User: The target is the growth inhibitor PemK from Actinomycetota.

Target sequence: MRGDVYQLRAPRDARGHEQQGRRFAVVVQADDFDMLSTWMVAPTSTSARPATFRPVIERDGTATRVLVEQTSAVDPTRLGEQVGRLSFEEQRAIDAALRLLLAL

Starting minibinder: STRAGAAAFLTLGLVAGKLYFASSVSDGENRRYRRQVRDARRILRRNPEVPAEIREVSERLIRDIERALQ

Predicted complex (target, then binder):
């Protein structure tokens, strides 16, 4: 569902420098598309430069940014465990970022 | 124009996202992504009116992409 937060699955042949600690993704597509074979997701980063299109969300008491401009279509099997869901306010911030980026 | 700069920025975001989620990058994909970066850099240079925030994030995306393609 839109706003669901997943931990990313570690790559099978991880190269070390591609995966630094736990990584998360936020589902950004409309729920009507949840049955599709690929999902639109945006990564998060605790170290990314702030921007108005990078909303801050909270994960386990830690602030992180959703990198909405890096949204990609992924196979859901690349996603690991669902670890949470965005609050209503956090989902509104994602909506605002999408509207800004897409000139809606 | 700011629209051209925004399109270049969005291209960089899409490439960065693809690389973020990728398990590997083929030689053909590497060449394509490098071309997209070169094109985006040119567009941003030719459009100085692009908002400073978009320019700053775009420059960091370019560095991140180039590092990932090494």
């Amino acid at each position: 569902m839109r706003g669901d937060v997943y931990q990313l699955r570690a790559p099978r042949d991880a190269r070390g420098h591609e995966q630094q600690g736990r990584r998360f993704a936020v589902v950004v597509q409309a729920d009507d598309f949840d049955m599709l074979s690929t999902w639109m997701v945006a990564p998060t980063s605790t170290s990314a430069r702030p921007a108005t299109f990078r909303p801050v969300i909270e994960r386990d008491g830690t602030a992180t940014r959703v990198l909405v401009e890096q949204t990609s279509a992924v196979d859901p099997t690349r996603l690991g465990e669902q670890v949470g869901r965005l609050s209503f306010e956090e989902q509104r911030a994602i909506d605002a970022a999408l509207r800004l980026l897409l000139a809606l | 124009s700011t629209r051209a700069g925004a399109a270049a920025f969005l291209t960089l975001g899409l490439v960065a996202g693809k690389l973020y989620f990728a398990s590997s990058v083929s030689d053909g994909e590497n060449r394509r992504y490098r071309r997209q970066v070169r094109d985006a850099r040119r567009i941003l240079r030719r459009n100085p009116e692009v908002p400073a925030e978009i320019r700053e994030v775009s420059e960091r995306l370019i560095r991140d992409i180039e590092r990932a393609l090494q």

All structures and outcomes here are computed predictions, and none is a measurement.

The first swap is Phe9Tyr, in binder helix 1, where Phe9 rests against the target's Phe53, Glu69 and Leu101. Is it likely to hurt the interaction?

Expert: Yes, it is predicted to hurt, so the starting design remains the reference, the best design so far. The variant has no reliable bound pose. Tyrosine adds only a hydroxyl, which may be hard to accommodate beside the target's nonpolar Phe53 and Leu101.

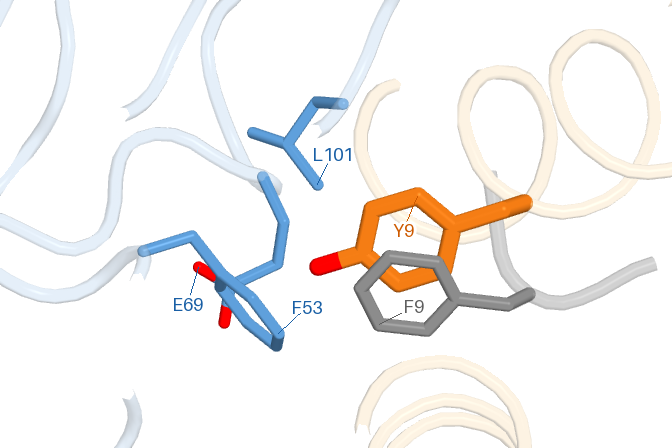
Phe9Tyr with target Phe53, Glu69 and Leu101, showing the old side chain in gray, the new one in orange and target residues in blue. Dashes in these pictures mark polar contacts in a single prediction; the description keeps to bonds found in a majority of the models.

User: Binder Gly17, in helix 1, just grazes target Gln70 and Ser72. Does Gly17Phe push the predicted affinity up or down?

Expert: Down, in the prediction, and Gly17 stays. The binder can no longer be placed with confidence. The helix probably lies too close to the target here to make room for a ring.

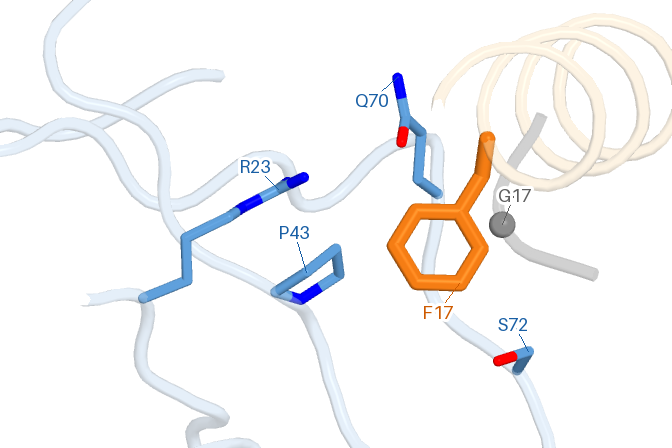
Gly17Phe with target Arg23, Pro43, Gln70 and Ser72.

User: Leu14, on the same binder helix, brushes target Glu69 and Thr71. Would Leu14Ser bind any differently from the reference?

Expert: Yes, it is predicted to bind far more strongly, and it becomes the reference. Ser14 only skims target Glu69 and Ser72, but binder Lys18 gains a backbone hydrogen bond to that Ser72. The smaller side chain may let the helix settle better against the target.

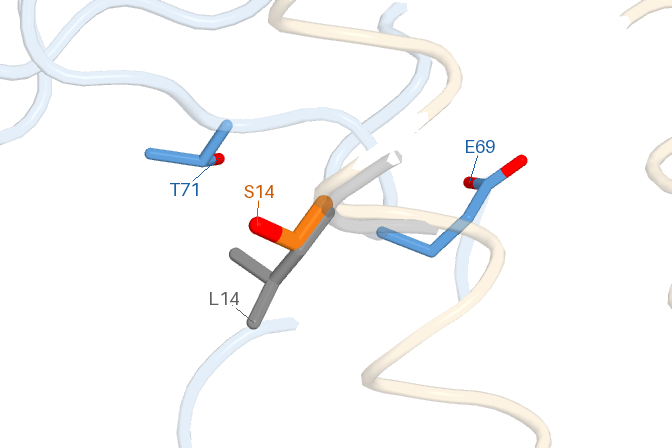
Leu14Ser beside target Glu69 and Thr71.

User: In binder helix 3, Val57 leans on target Phe53. Would you expect Val57Met to help the binder engage?

Expert: No, it is expected to hinder engagement severely, so Val57 is kept. No dependable pose emerges. Compact valine plausibly fits against the ring in a space too short for methionine.

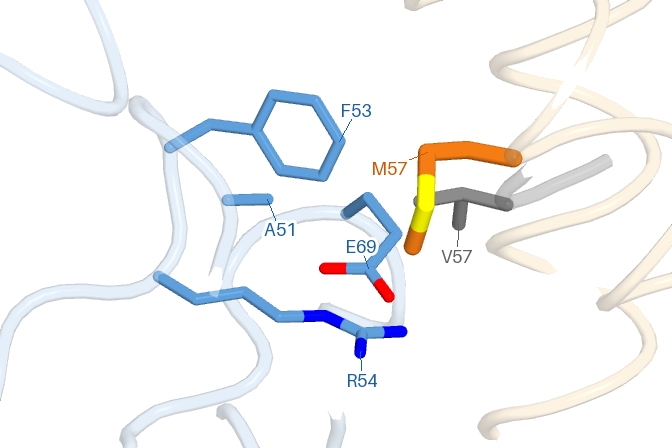
Val57Met with target Ala51, Phe53, Arg54 and Glu69.

User: A turn further along, binder Leu61 lightly touches target Arg54, Glu69 and Gln70. Does the Leu61Lys variant hold on as well as the reference?

Expert: No, its predicted hold is much weaker, and Leu61 stays. With the placement uncertain, the cause is a guess: lysine could pair with target Glu69, but repulsion from target Arg54 or partial burial of its charge may cost more.

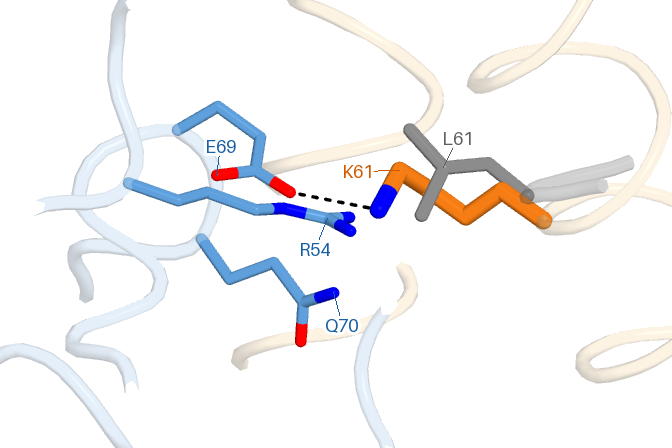
Leu61Lys near target Arg54, Glu69 and Gln70.

User: Return to binder Phe9, which lies against target Phe53, Glu69 and Leu101. What is the impact of Phe9Asn on modelled binding strength?

Expert: Modelled strength falls sharply, and the swap is dropped. The complex has no convincing arrangement. Small, polar asparagine probably cannot cover this nonpolar patch. Together with the tyrosine result, that suggests a preference for a plain hydrophobic ring.

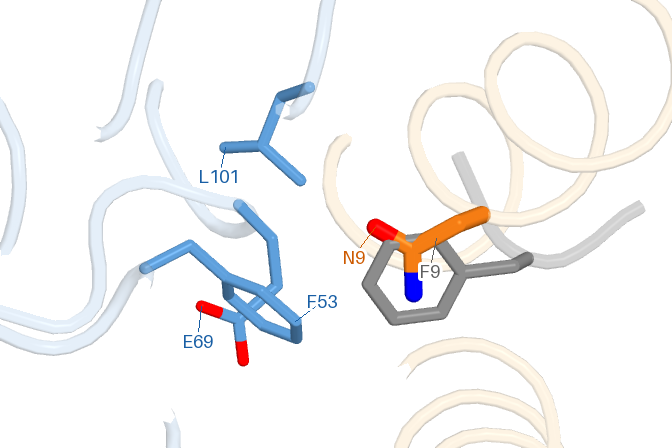
Phe9Asn with target Phe53, Glu69 and Leu101.

User: Is Gly17Leu likely to hurt the interaction, at the binder glycine that skims target Gln70 and Ser72?

Expert: Yes, the predicted harm is large, so the reference stands. As with phenylalanine, there is no trustworthy pose. An aromatic and an aliphatic side chain both do poorly, which points to a lack of space.

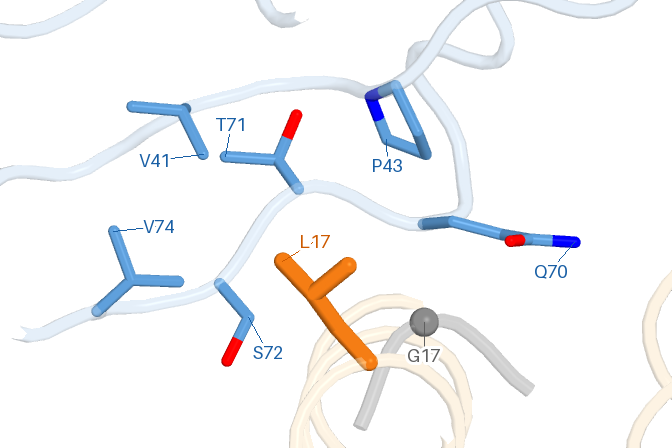
Gly17Leu among target Val41, Pro43, Gln70, Thr71, Ser72 and Val74.

User: Phe21, in binder helix 1, nestles among target Leu8, Ala25, Val41, Pro43, Ser72 and Val74, and its backbone hydrogen-bonds to target Arg78. Which way does Phe21Tyr move the computed affinity?

Expert: Computed affinity goes far down, and Phe21 is retained. The variant's position on the target is uncertain. This pocket on the target's strands is mostly nonpolar, so a hydroxyl would likely shed its water without finding a good partner.

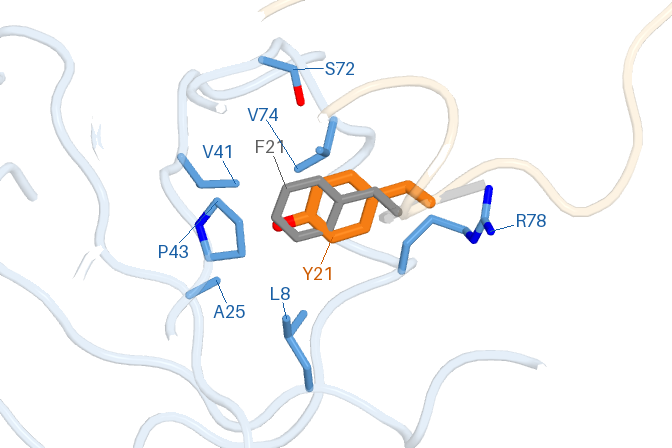
Phe21Tyr with target Leu8, Ala25, Val41, Pro43, Ser72, Val74 and Arg78.

User: Binder Glu53, in helix 3, lies along target Ala51, Thr52 and Phe53, hydrogen-bonding to both the backbone and side chain of that threonine. Would Glu53Trp bind any differently?

Expert: Yes, much more weakly according to the prediction, so it is set aside. No bound pose is well supported. Tryptophan cannot accept hydrogen bonds as a carboxylate does, and its bulk may also crowd this target loop.

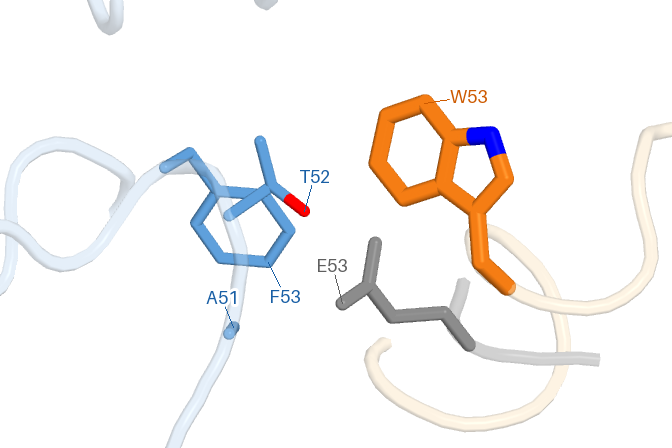
Glu53Trp beside target Ala51, Thr52 and Phe53.

User: Would you expect Glu53Ile to help engagement? It replaces the same binder glutamate, the one bonded to target Thr52.

Expert: No, predicted engagement suffers greatly, and Glu53 stays. Again the binder cannot be reliably placed. Two quite different hydrophobic shapes fare badly, so the lost hydrogen bonding is a likelier common cause than size.

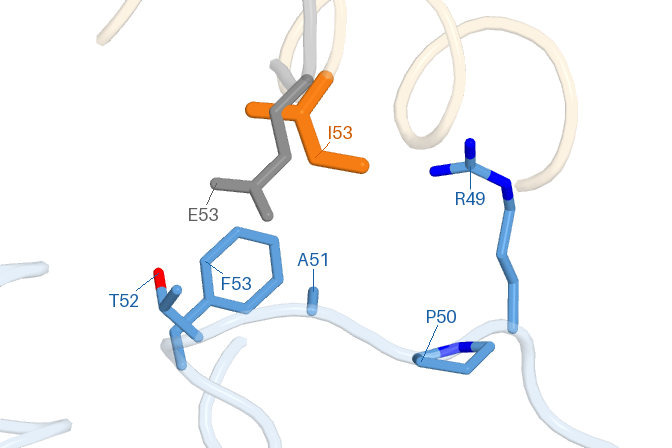
Glu53Ile with target Arg49, Pro50, Ala51, Thr52 and Phe53.

User: Binder Ser23, in the loop after helix 1, makes glancing contact with target Arg78. Does the Ser23Asp variant hold on as well as the reference?

Expert: Yes, and it is predicted to hold better. The reference now carries Leu14Ser and Ser23Asp. Asp23 only brushes target Arg12 and Arg78, so close packing does not explain the gain. Attraction between its negative charge and the arginines probably does, since charges act over a distance.

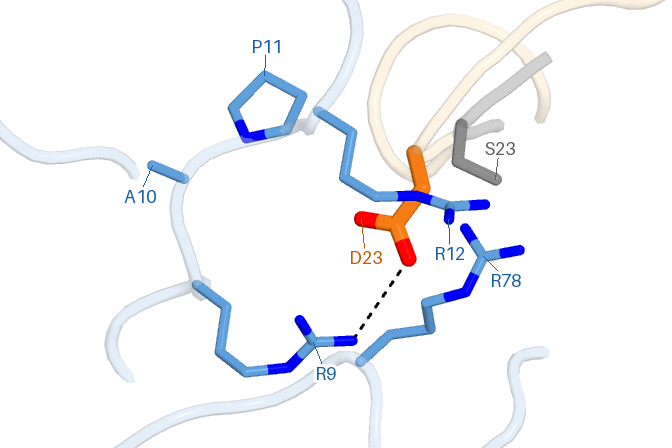
Ser23Asp near target Arg9, Ala10, Pro11, Arg12 and Arg78.

User: Ala6, early in binder helix 1, sits against target Leu104. How does Ala6Leu affect predicted binding strength?

Expert: Predicted strength is about the same, and the reference keeps Ala6. Leu6 makes no consistent target contact, and binder Phe9 loses a contact with target Leu104. Packing on that leucine seems to matter little.

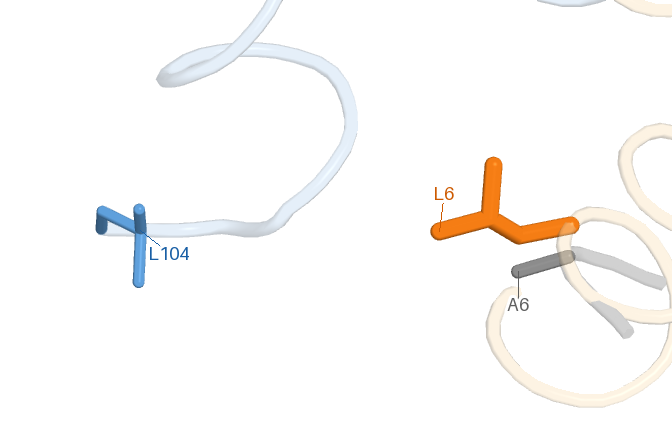
Ala6Leu beside target Leu104.

User: Binder Arg60, in helix 3, rests on target Arg49, with their positive charges close together. Is Arg60Glu likely to hurt the interaction?

Expert: No, it is predicted to help, and it joins Leu14Ser and Ser23Asp in the reference. Glu60 still lies against target Arg49, now hydrogen-bonds to its backbone, and forms a salt bridge with target Arg54. Elsewhere, binder Glu56 comes to rest on target Arg49, and binder Asp23 gains a hydrogen bond to the backbone of target Arg12. Reversing the charge likely turns repulsion into attraction.

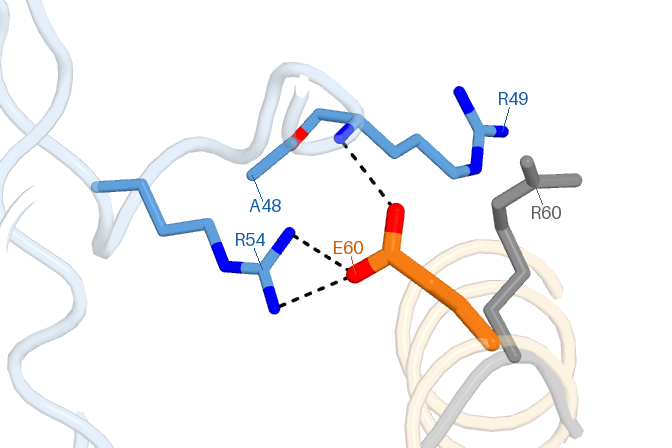
Arg60Glu with target Ala48, Arg49 and Arg54.

User: Ala16, in binder helix 1, contacts target Gln70. Does Ala16Val send the expected affinity up or down?

Expert: Expected affinity goes down, so Ala16 stays. Val16 still meets target Gln70, and binder Leu10 gains contact with target Leu101. However, binder Tyr20, Asp23 and Glu60 lose their hydrogen bonds to the target backbone at Phe24, Arg12 and Arg49, respectively. The branched side chain may nudge the binder out of alignment.

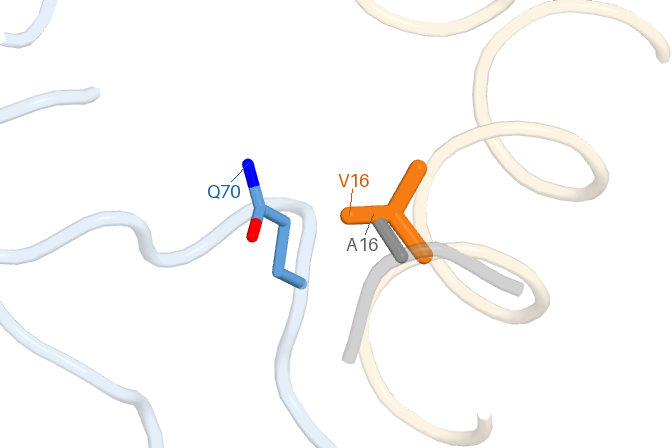
Ala16Val beside target Gln70.

User: Binder Glu60 touches target Arg49, bonds to its backbone and pairs with target Arg54. Would Glu60Met bind any differently from the reference?

Expert: Yes, it is modelled as binding more weakly, and Glu60 is kept. Met60 preserves the packing against target Arg49 but makes neither the hydrogen bond nor the salt bridge. This suggests that glutamate contributes through its carboxylate, beyond simply removing the original positive charge.

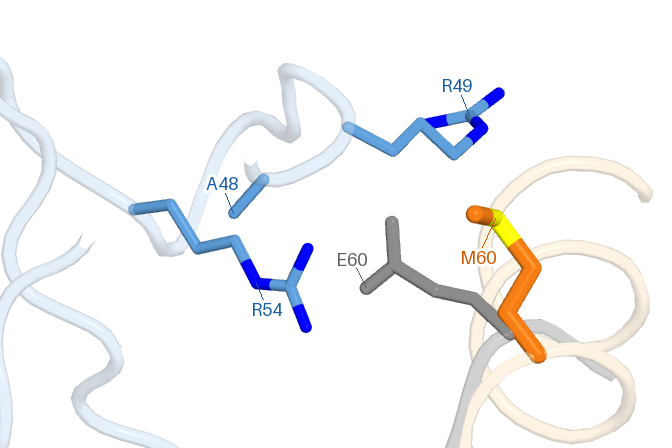
Glu60Met with target Ala48, Arg49 and Arg54.

User: Gly13, in binder helix 1, scarcely reaches target Glu69 and Gln70. Would you expect Gly13Asn to help the binder engage?

Expert: No, it is expected to hinder engagement, and Gly13 remains. Asn13 settles against target Glu69, while binder Tyr20 gains contact with target Phe24 and a hydrogen bond to the backbone of target Thr44. But binder Phe9 parts from target Leu101, and binder Leu61 from target Gln70. Making room for a side chain may shift the binder at a cost the new contacts do not repay.

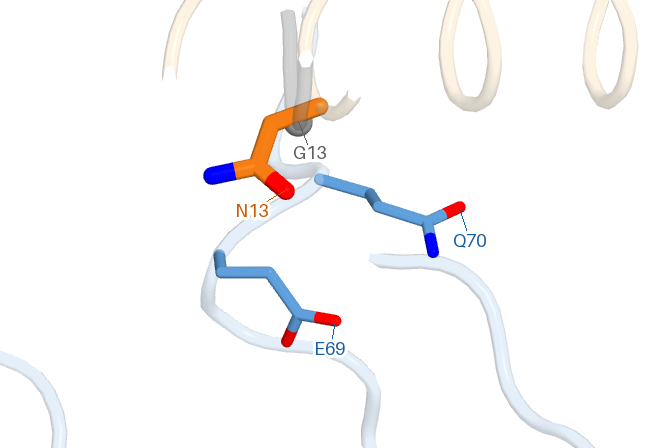
Gly13Asn near target Glu69 and Gln70.

User: Consider Phe21Tyr on the current reference. Binder Phe21 occupies the pocket of target Leu8, Ala25, Val41, Pro43, Ser72 and Val74, with its backbone bonded to target Arg78. Does this variant hold on as well?

Expert: No, its predicted hold is far weaker, and the reference is unchanged. This time there is a pose to inspect. Tyr21 keeps the backbone bond and much of the pocket but loses target Ala25 and Pro43. Binder Tyr20 trades its hydrogen bond to the backbone of target Phe24 for one to target Arg23, and binder Asp23 loses its packing and hydrogen bond with target Arg12. The hydroxyl appears to stop the ring from seating fully, disturbing its neighbours.

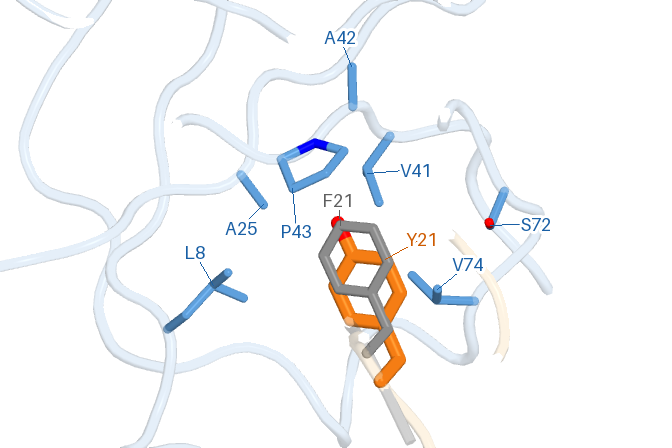
Phe21Tyr among target Leu8, Ala25, Val41, Ala42, Pro43, Ser72 and Val74.

User: Which design comes out best overall?

Expert: The one carrying Leu14Ser, Ser23Asp and Arg60Glu. It is predicted to be far better than the start, and its interface is modelled with confidence.

Its sequence: STRAGAAAFLTLGSVAGKLYFADSVSDGENRRYRRQVRDARRILRRNPEVPAEIREVSEELIRDIERALQ

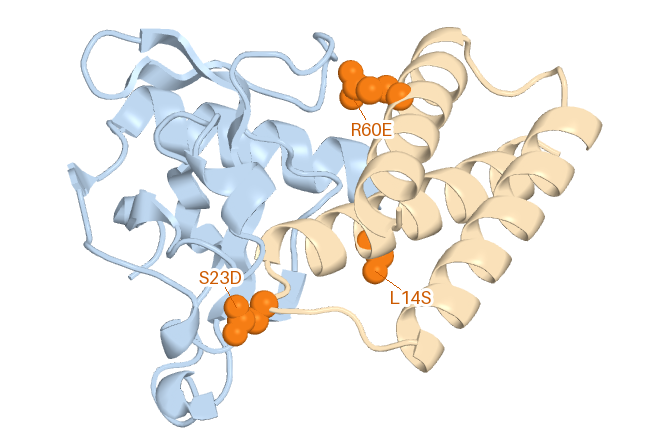
The whole final complex, with the target in pale blue, the binder in pale orange and the side chains that differ from the start as orange spheres.

User: What does this target want from a binder?

Expert: The predictions favor plain aromatic rings on binder helix 1: Phe21 in the pocket around target Leu8, Val41 and Val74, and Phe9 against target Phe53 and Leu101. Binder Tyr20 and Ile54 add packing, though no swap tests them. On helix 3, compact Val57 and nonpolar Leu61 are preferred. Where helix 1 passes target Glu69 to Ser72, small binder residues do best: Gly13, Ser14, Ala16 and Gly17.

Around this core, the predictions favor acidic side chains. In the best design, binder Glu53 hydrogen-bonds to target Thr52, while salt bridges join binder Asp23 to target Arg12 and Arg78, binder Glu56 to target Arg49, and binder Glu60 to target Arg54.

On the binder, they argue against polar groups at 9 and 21, extra bulk at 13, 14, 16, 17 and 57, positive charge at 60 and 61, and hydrophobic replacements for the glutamates at 53 and 60.